A minibinder against a bacterial nuclear transport factor 2 family protein

How can a small helical protein grip a surface that mixes greasy side chains with charged groups and exposed strand backbone? It has to cover the nonpolar parts while finding partners for the polar groups it takes away from water. That is the problem this bacterial nuclear transport factor 2 family protein poses for a 92-residue minibinder.

Target sequence: MDIQQLQDEFAIRKLAEQYSDAANRVDAGLFRALWTADAEWIIGPPISRQFVGLDNIVTAFDHLLNSWDFFVQLSTSAHIQVTGATATANFYVNEIARSQPDGTNSNYNLARYTDELVKVDGAWLFRKRDYRVLYLDQTPLTGTAFHVR

Starting binder: SEAATELARLGSFVFQMDALLGVDDNEENVTDPEATAAYIREQLRQMQQFAADNGYDVGDVDFDVDDPDLTVFDLIRLARELYDAIREAAAQ

Predicted structure:
């Protein structure tokens, strides 16, 4: 692996970390900065939705992430393949959310992102990100949440 | 109880569907409508069975879950209506 490949892989890992951080902060500005203008955000089964274009993606992000009282997404187990100024990647996600402190409307998800990325003006951005649920448990999460936002 | 736990799980399902539906109602943004509809239909069947198993009267919510004319958005709306009826019956 040459130095450019190493730098590109680190940048793509950082982009995925920034994505999860933006989601955990519910920060639409940080989230917006991670995508190309023509990007696609796909939420796969069991409910299959897509949002095309940056304005639609950010509108969906605001709606979906502001529906939770508590939301944390952790992304890891990356597989990254860089080809010049394009890349593909997979990331596995551990994600919990609930709408109420008593555990009402709870989701525990294990999921996988399948990504297409492009390097634009020296920065890697998501062109396409497909979120696929692998395991879903909707029993109440009754633990104590310590909010930081 | 098992019934209370299942009711909570059904509530989480309906909440998730409401969140996804509330973003927009553009059917073109449902990328796999057949698989999505099949999932929601299966959840609706489980809700109907749960109501029957627990004696919950959901009388006003009368539909054929297999009606091929129901869109994904029709199915999500019916899921909310059925859940609300079950919750009302369970609170009696």
């Amino acid at each position: 692996m040459d130095i450019q490949q190493l730098q590109d892989e680190f940048a793509i890992r950082k982009l995925a970390e920034q994505y999860s951080d933006a989601a955990n902060r519910v920060d639409a500005g940080l989230f917006r900065a991670l995508w190309t203008a023509d990007a696609e955000w796909i939420i796969g089964p069991p409910i299959s939705r897509q949002f095309v274009g940056l304005d639609n993606i950010v509108t969906a992000f605001d709606h979906l992430l502001n529906s939770w009282d508590f939301f944390v997404q952790l992304s890891t187990s990356a597989h990254i393949q860089v080809t010049g100024a394009t890349a593909t990647a997979n990331f596995y996600v551990n994600e919990i959310a609930r709408s109420q402190p008593d555990g009402t409307n709870s989701n525990y998800n294990l999921a996988r992102y399948t990504d297409e990325l492009v390097k634009v003006d020296g920065a890697w951005l998501f062109r396409k990100r497909d979120y696929r649920v692998l395991y879903l448990d909707q029993t109440p999460l009754t633990g104590t949440a310590f909010h930081v936002r | 109880s098992e019934a209370a736990t299942e009711l909570a799980r059904l509530g989480s399902f309906v909440f998730q569907m409401d969140a996804l539906l509330g973003v927009d109602d553009n059917e073109e943004n449902v990328t796999d409508p057949e698989a999505t509809a099949a999932y929601i239909r299966e959840q609706l069947r489980q809700m109907q069975q749960f109501a029957a198993d627990n004696g919950y009267d959901v009388g006003d919510v009368d539909f054929d879950v297999d009606d091929p004319d129901l869109t994904v958005f029709d199915l999500i709306r019916l899921a909310r209506e059925l859940y609300d009826a079950i919750r009302e019956a369970a609170a009696q």

All structures and binding changes here are computed predictions, and none has been checked by measurement.

In the starting model, the binder's first helix lies across the site, the following loop pairs with a target strand, and the second helix meets the target's Pro46 and Ile47. Each trial mutates the running best and is compared with it. All mutations are in the binder.

1. Would E28V/F73H hurt how this binder sticks? Its loop residue Glu28 only brushes the target's Gln50, and Phe73, in the third helix, grazes the target's Arg49. Yes, the pair is predicted to hurt. Neither replacement makes a lasting contact, and the binder's Ser12 and Gln16 lose hydrogen bonds to the target's Gln138. These distant losses suggest an indirect effect.

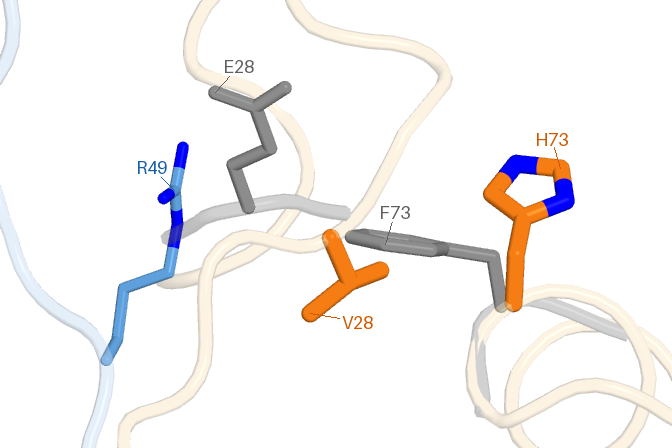
E28V/F73H near the target's Arg49, with the old binder laid onto the new pose, old side chains in gray, new ones in orange and target residues in blue. Only one of the repeated predictions is pictured each time, with dashes for its possible hydrogen bonds; only those that persist from model to model count as bonds in the text.

2. If we swap in M17Q/V23G, does the binder hold on differently? In its first helix, Met17 rests against the target's Ile47, and Val23 nestles among the target's Phe51, Ala60, His63 and Leu64. Yes, it is expected to lose hold. No reliable pose emerges. Both mutations remove nonpolar surface and glycine can loosen a helix, so either could be responsible.

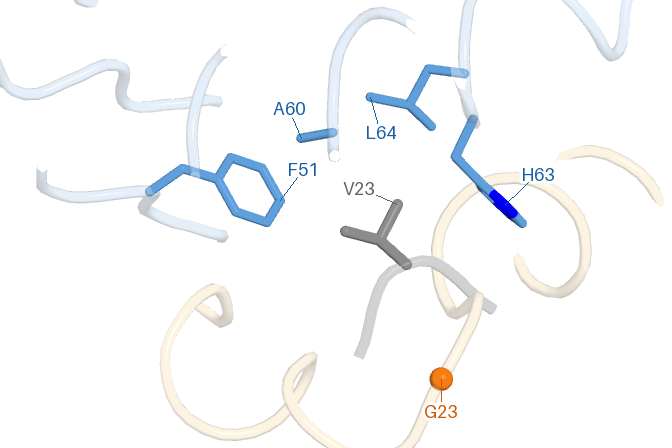
V23G laid onto the earlier design's pose, beside the target's Phe51, Ala60, His63 and Leu64.

3. Can you tell whether L20F/Y39E damages the interface? The binder's Leu20, in the first helix, touches the target's Ile47 and bonds through its backbone to Arg49, while Tyr39, in the second, lies against the target's Pro46. Yes, predicted binding suffers. The variant's placement is uncertain. Glutamate may be a poor substitute for a ring against proline, but this trial cannot separate the mutations.

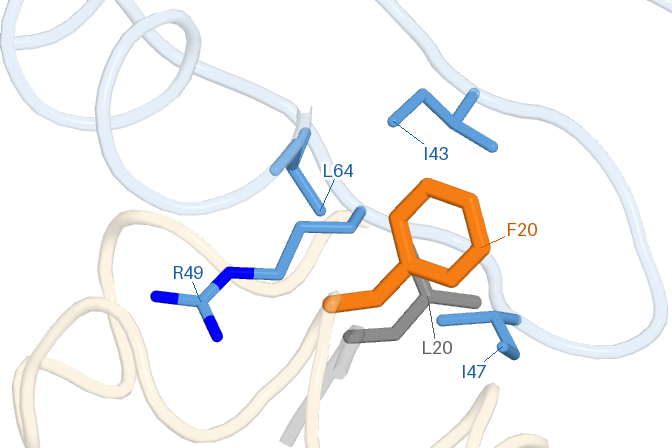
L20F with the target's Ile43, Ile47, Arg49 and Leu64.

4. How would you characterise the outcome of D24Y? The binder's Asp24, just past the first helix, forms a salt bridge with the target's Arg49. Predicted binding is severely impaired, and the model finds no convincing pose. Tyrosine is bulky and neutral, so losing the charge pair is a likely cause.

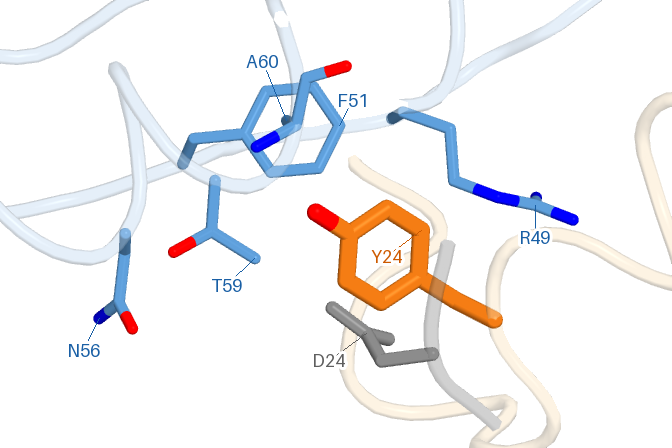
D24Y near the target's Arg49, Phe51 and Ala60.

5. Does the binder bind better with Q16Y/V23E? In its first helix, Gln16 hydrogen-bonds to the target's Gln138, and Val23 fills the largely nonpolar patch around the target's Phe51 and Leu64. No, the prediction is worse, with no dependable pose. Burying a carboxylate there would be costly, though replacing the amide with a large ring could also contribute.

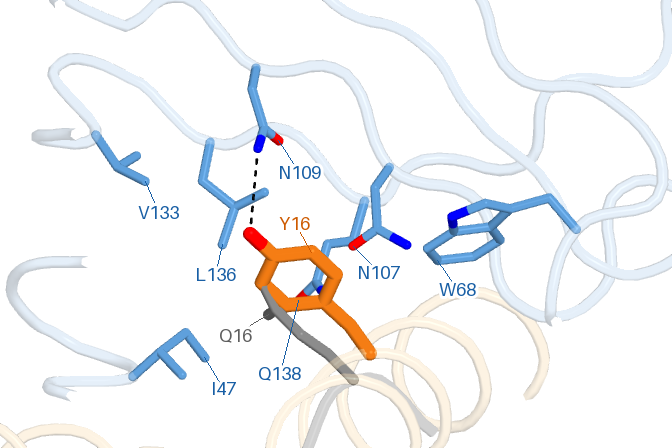
Q16Y among the target's Ile47, Trp68, Asn107 and Gln138.

6. Would F15Y/D24Y hurt the binder's grip? Its Phe15, in the first helix, sits against the target's Ser67, Trp68, Ser99 and Asn105, and Asp24 pairs with the target's Arg49. Yes, it is predicted to hurt badly. The pose is again unresolved. D24Y alone already brings a large drop, so this says little about tyrosine at position 15.

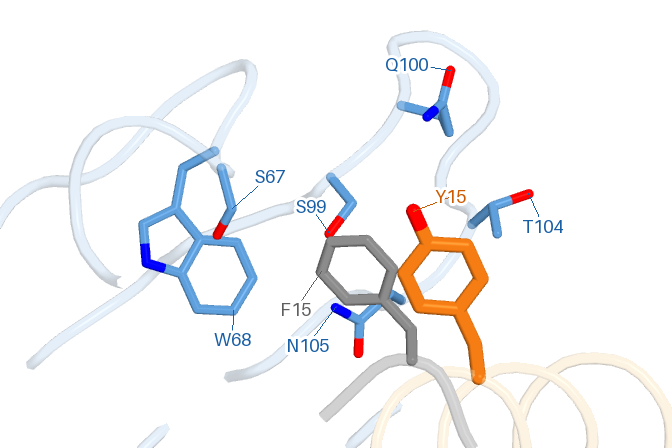
F15Y beside the target's Ser67, Trp68, Ser99 and Asn105.

7. With G22T/T31N, does the binder hold on differently? Its Gly22, in the first helix, skims the target's His63, while loop residue Thr31 pairs backbone to backbone with the target's Ser48 and touches Gln50. Yes, its modelled hold weakens. Asn31 keeps those contacts and adds hydrogen bonds to the backbone of the target's Ile43 and Arg49. However, Thr22 finds no steady partner, and the binder's Ala19 loses its bond to His63. Disturbance of the helix may outweigh the loop's gains.

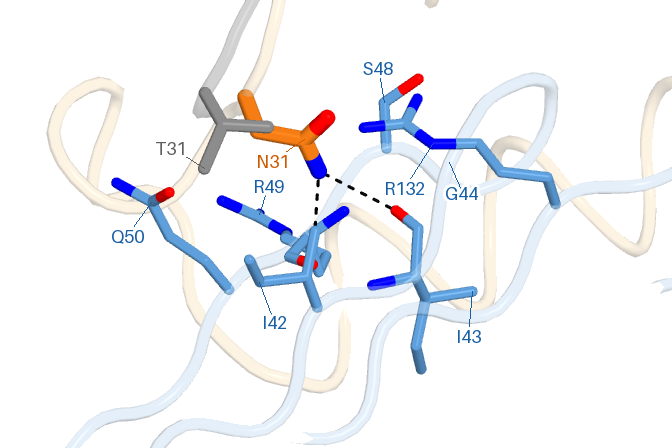
T31N with the target's Ile43, Ser48, Arg49 and Gln50.

8. Can you say whether D32H/V61Y damages the interface? Both are binder loop positions: Asp32 hardly reaches the target's Ser48, and Val61 has no regular contact. No, predicted binding benefits, and this becomes the running best. His32 hydrogen-bonds to the target's Asp130 and Arg132, while Tyr61 stays out of the interface. Histidine's ability to both donate and accept hydrogen bonds may suit these oppositely charged neighbours, but neither mutation is tested alone.

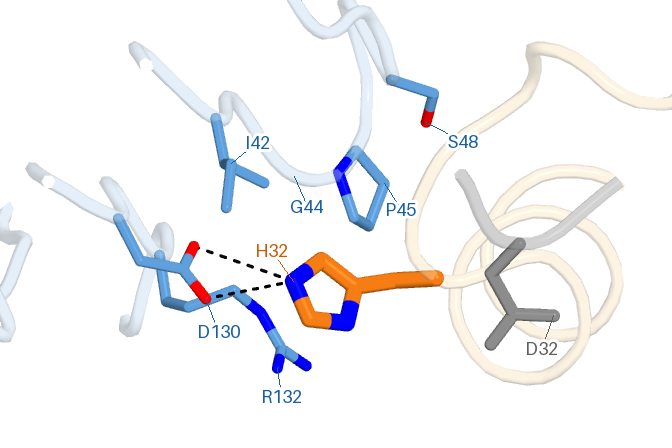
D32H near the target's Ser48, Asp130 and Arg132.

9. What is the outcome of R9N? The binder's Arg9, early in the first helix, lies along the target's Gln138 and Thr139. Binding is predicted to be greatly impaired, and no trustworthy pose remains. Asparagine is shorter and less suited to helices, so it may both fall short of that loop and unsettle the helix.

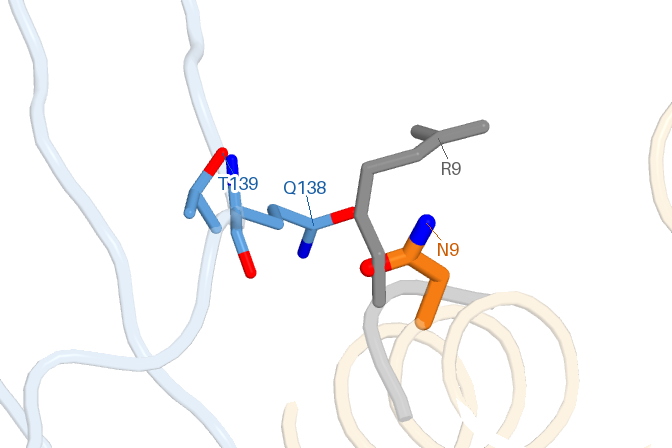
R9N beside the target's Gln138 and Thr139.

10. Does the binder bind better with L21Y? Its Leu21, in the first helix, makes no consistent contact with the target. Yes, the prediction is better, and Tyr21 joins the running best. The pose shifts, and tyrosine hydrogen-bonds to the backbone of the target's Ile47 and Ser48 while leaning on Arg49. A ring tipped with a hydroxyl probably suits this strand by offering both packing and a polar partner, which leucine cannot do.

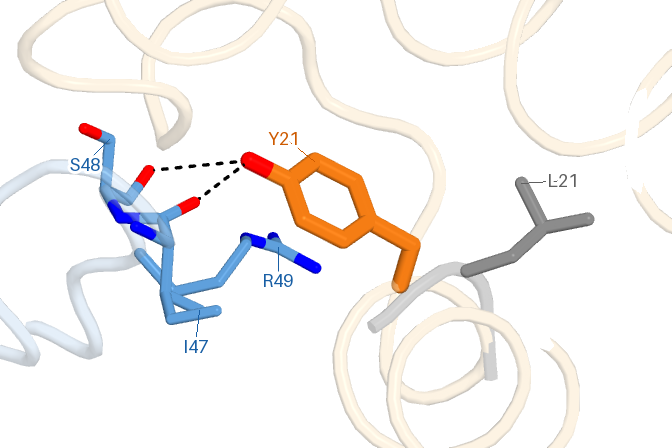
L21Y with the target's Ile47, Ser48 and Arg49, the old binder laid onto the new pose.

11. Would F15H/V23I hurt binding? The binder's Phe15 touches the target's Ser67, Trp68, Ser99 and Asn105, and Val23 occupies the patch around the target's Phe51. No, no real effect is predicted, so the running best stands. His15 gives up Ser99 but hydrogen-bonds to Asn105 and the backbone of Ser67, while Ile23 keeps valine's partners. Both seem tolerated, although opposing effects could cancel.

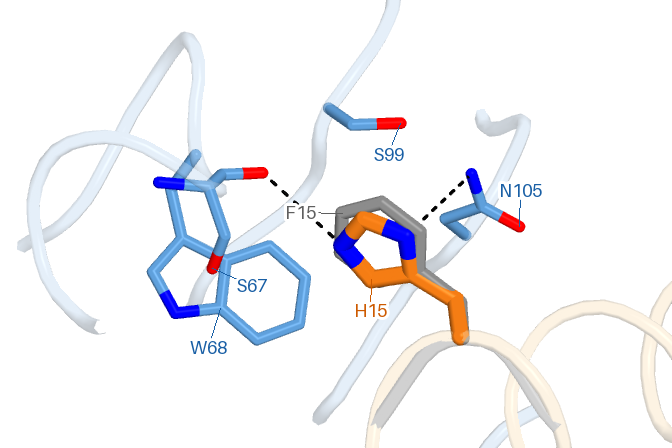
F15H among the target's Ser67, Trp68, Ser99 and Asn105.

12. If we swap in D24P, does the hold change? The binder's Asp24 still makes its salt bridge with the target's Arg49. Yes, it is expected to weaken sharply. Pro24 touches the target's His63 instead, and the binder's Glu28 and Asn29 lose backbone bonds to the target's Gln50. Like tyrosine, proline removes the charge pair, the likely shared cause, and its rigidity may also distort the loop.

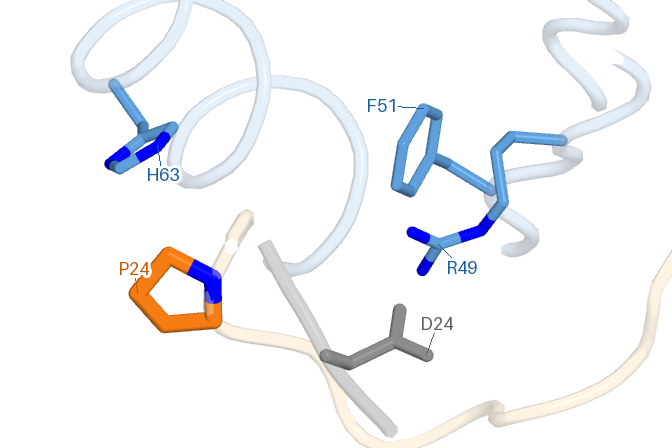
D24P near the target's Arg49, Phe51 and His63.

13. Can you tell whether S12R/T31D damages the interface? The binder's Ser12, in the first helix, fits against the target's Asn105 and bonds to the backbone of Ser106 and Gln138. Its Thr31 pairs with the target's Ser48 and touches Gln50. Yes, predicted binding suffers heavily, and the binder has no settled placement. Arginine may be too large for serine's niche, but the new charge at position 31 could share the blame.

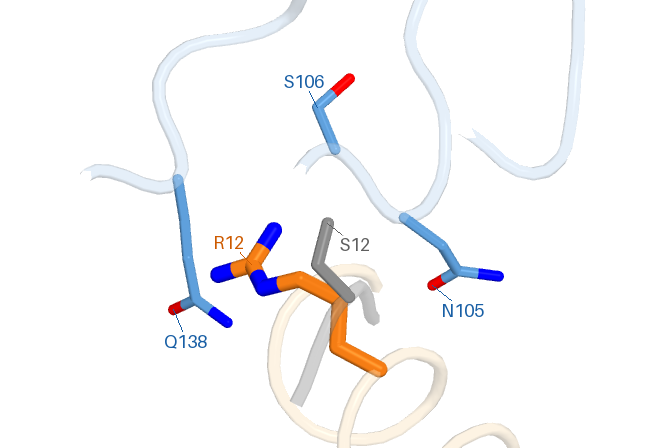
S12R with the target's Asn105, Ser106 and Gln138.

14. How would you characterise the outcome of F15H/L20F? The binder's Phe15 lies by the target's Ser67 and Trp68, while Leu20 now touches the target's Ile47 and Leu64 and bonds to Arg49. Predicted binding improves, and both mutations are carried forward. His15 bonds to the Ser67 backbone, and Phe20 extends its packing to Ile43 and Arg49. The binder's Gln16 also gains a bond to the target's Asn107. Fuller nonpolar packing is a plausible reason, though neither mutation is isolated. The contrast with trial 3 suggests that Y39E, or the earlier background, was the problem there.

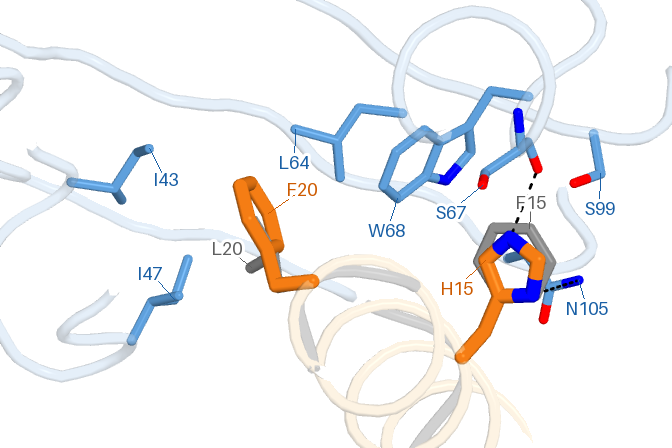
F15H/L20F with the target's Ile43, Ile47, Leu64, Ser67 and Trp68.

15. Does the binder bind better with G22A? Its Gly22 makes only glancing contact with the target's His63. No, the prediction is worse. Ala22 does no more than graze His63, while the binder's Gln16 and Ala19 lose touch with the target's Trp68. Threonine here also featured in a weaker design, so a side chain may nudge the helix, though the contacts show no clear cause.

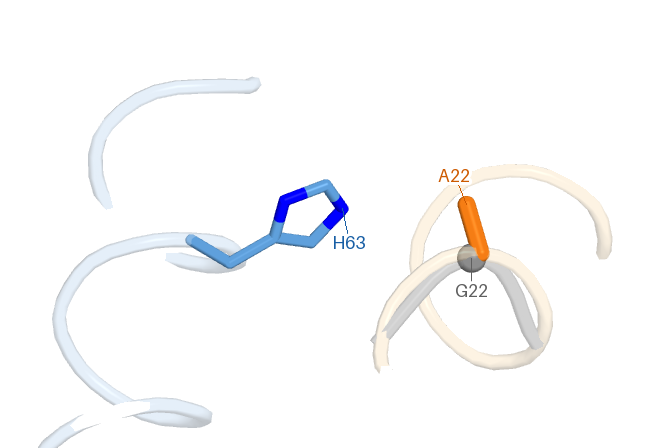
G22A beside the target's His63.

The best design overall comes from trial 14. It carries F15H/L20F/L21Y/D32H/V61Y, has a confidently modelled interface and is predicted to bind far better than the start.

Final binder: SEAATELARLGSFVHQMDAFYGVDDNEENVTHPEATAAYIREQLRQMQQFAADNGYDVGDYDFDVDDPDLTVFDLIRLARELYDAIREAAAQ

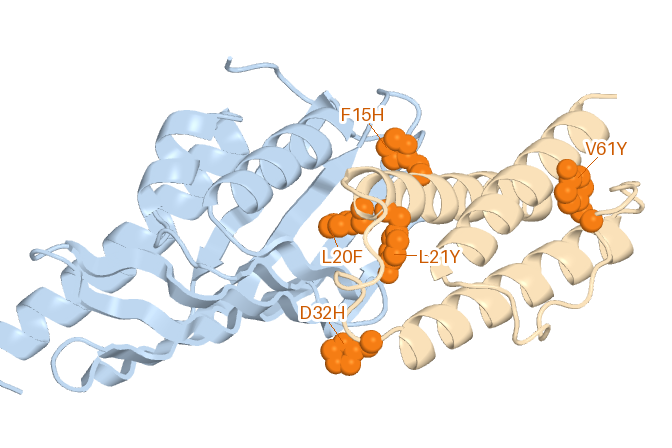
The whole final complex, with the target in pale blue, the binder in pale orange and side chains that differ from the start as orange spheres.

What does this target want from a binder? Single mutations give the clearest evidence: the predictions favor aspartate at binder position 24 opposite the target's Arg49, arginine at 9 along the Gln138 loop, tyrosine at 21 against the strand backbone, and glycine at 22.

Paired mutations give more tentative support to a small polar residue at 12, histidine or phenylalanine at 15, glutamine at 16, phenylalanine at 20, valine or isoleucine at 23, and tyrosine at 39. The binder's Asn29 and Thr31 supply backbone pairing with the target's Gln50 and Ser48. Histidine at 32 belongs to a favored pair, but in the final model it rests on the target's Pro45 and its earlier hydrogen bonds are gone.

The predictions argue against removing the charge at 24, putting asparagine at 9 or adding a side chain at 22. With less certainty, they also discourage bulk at 12, glycine at 23, and a negative charge at 23 or 39.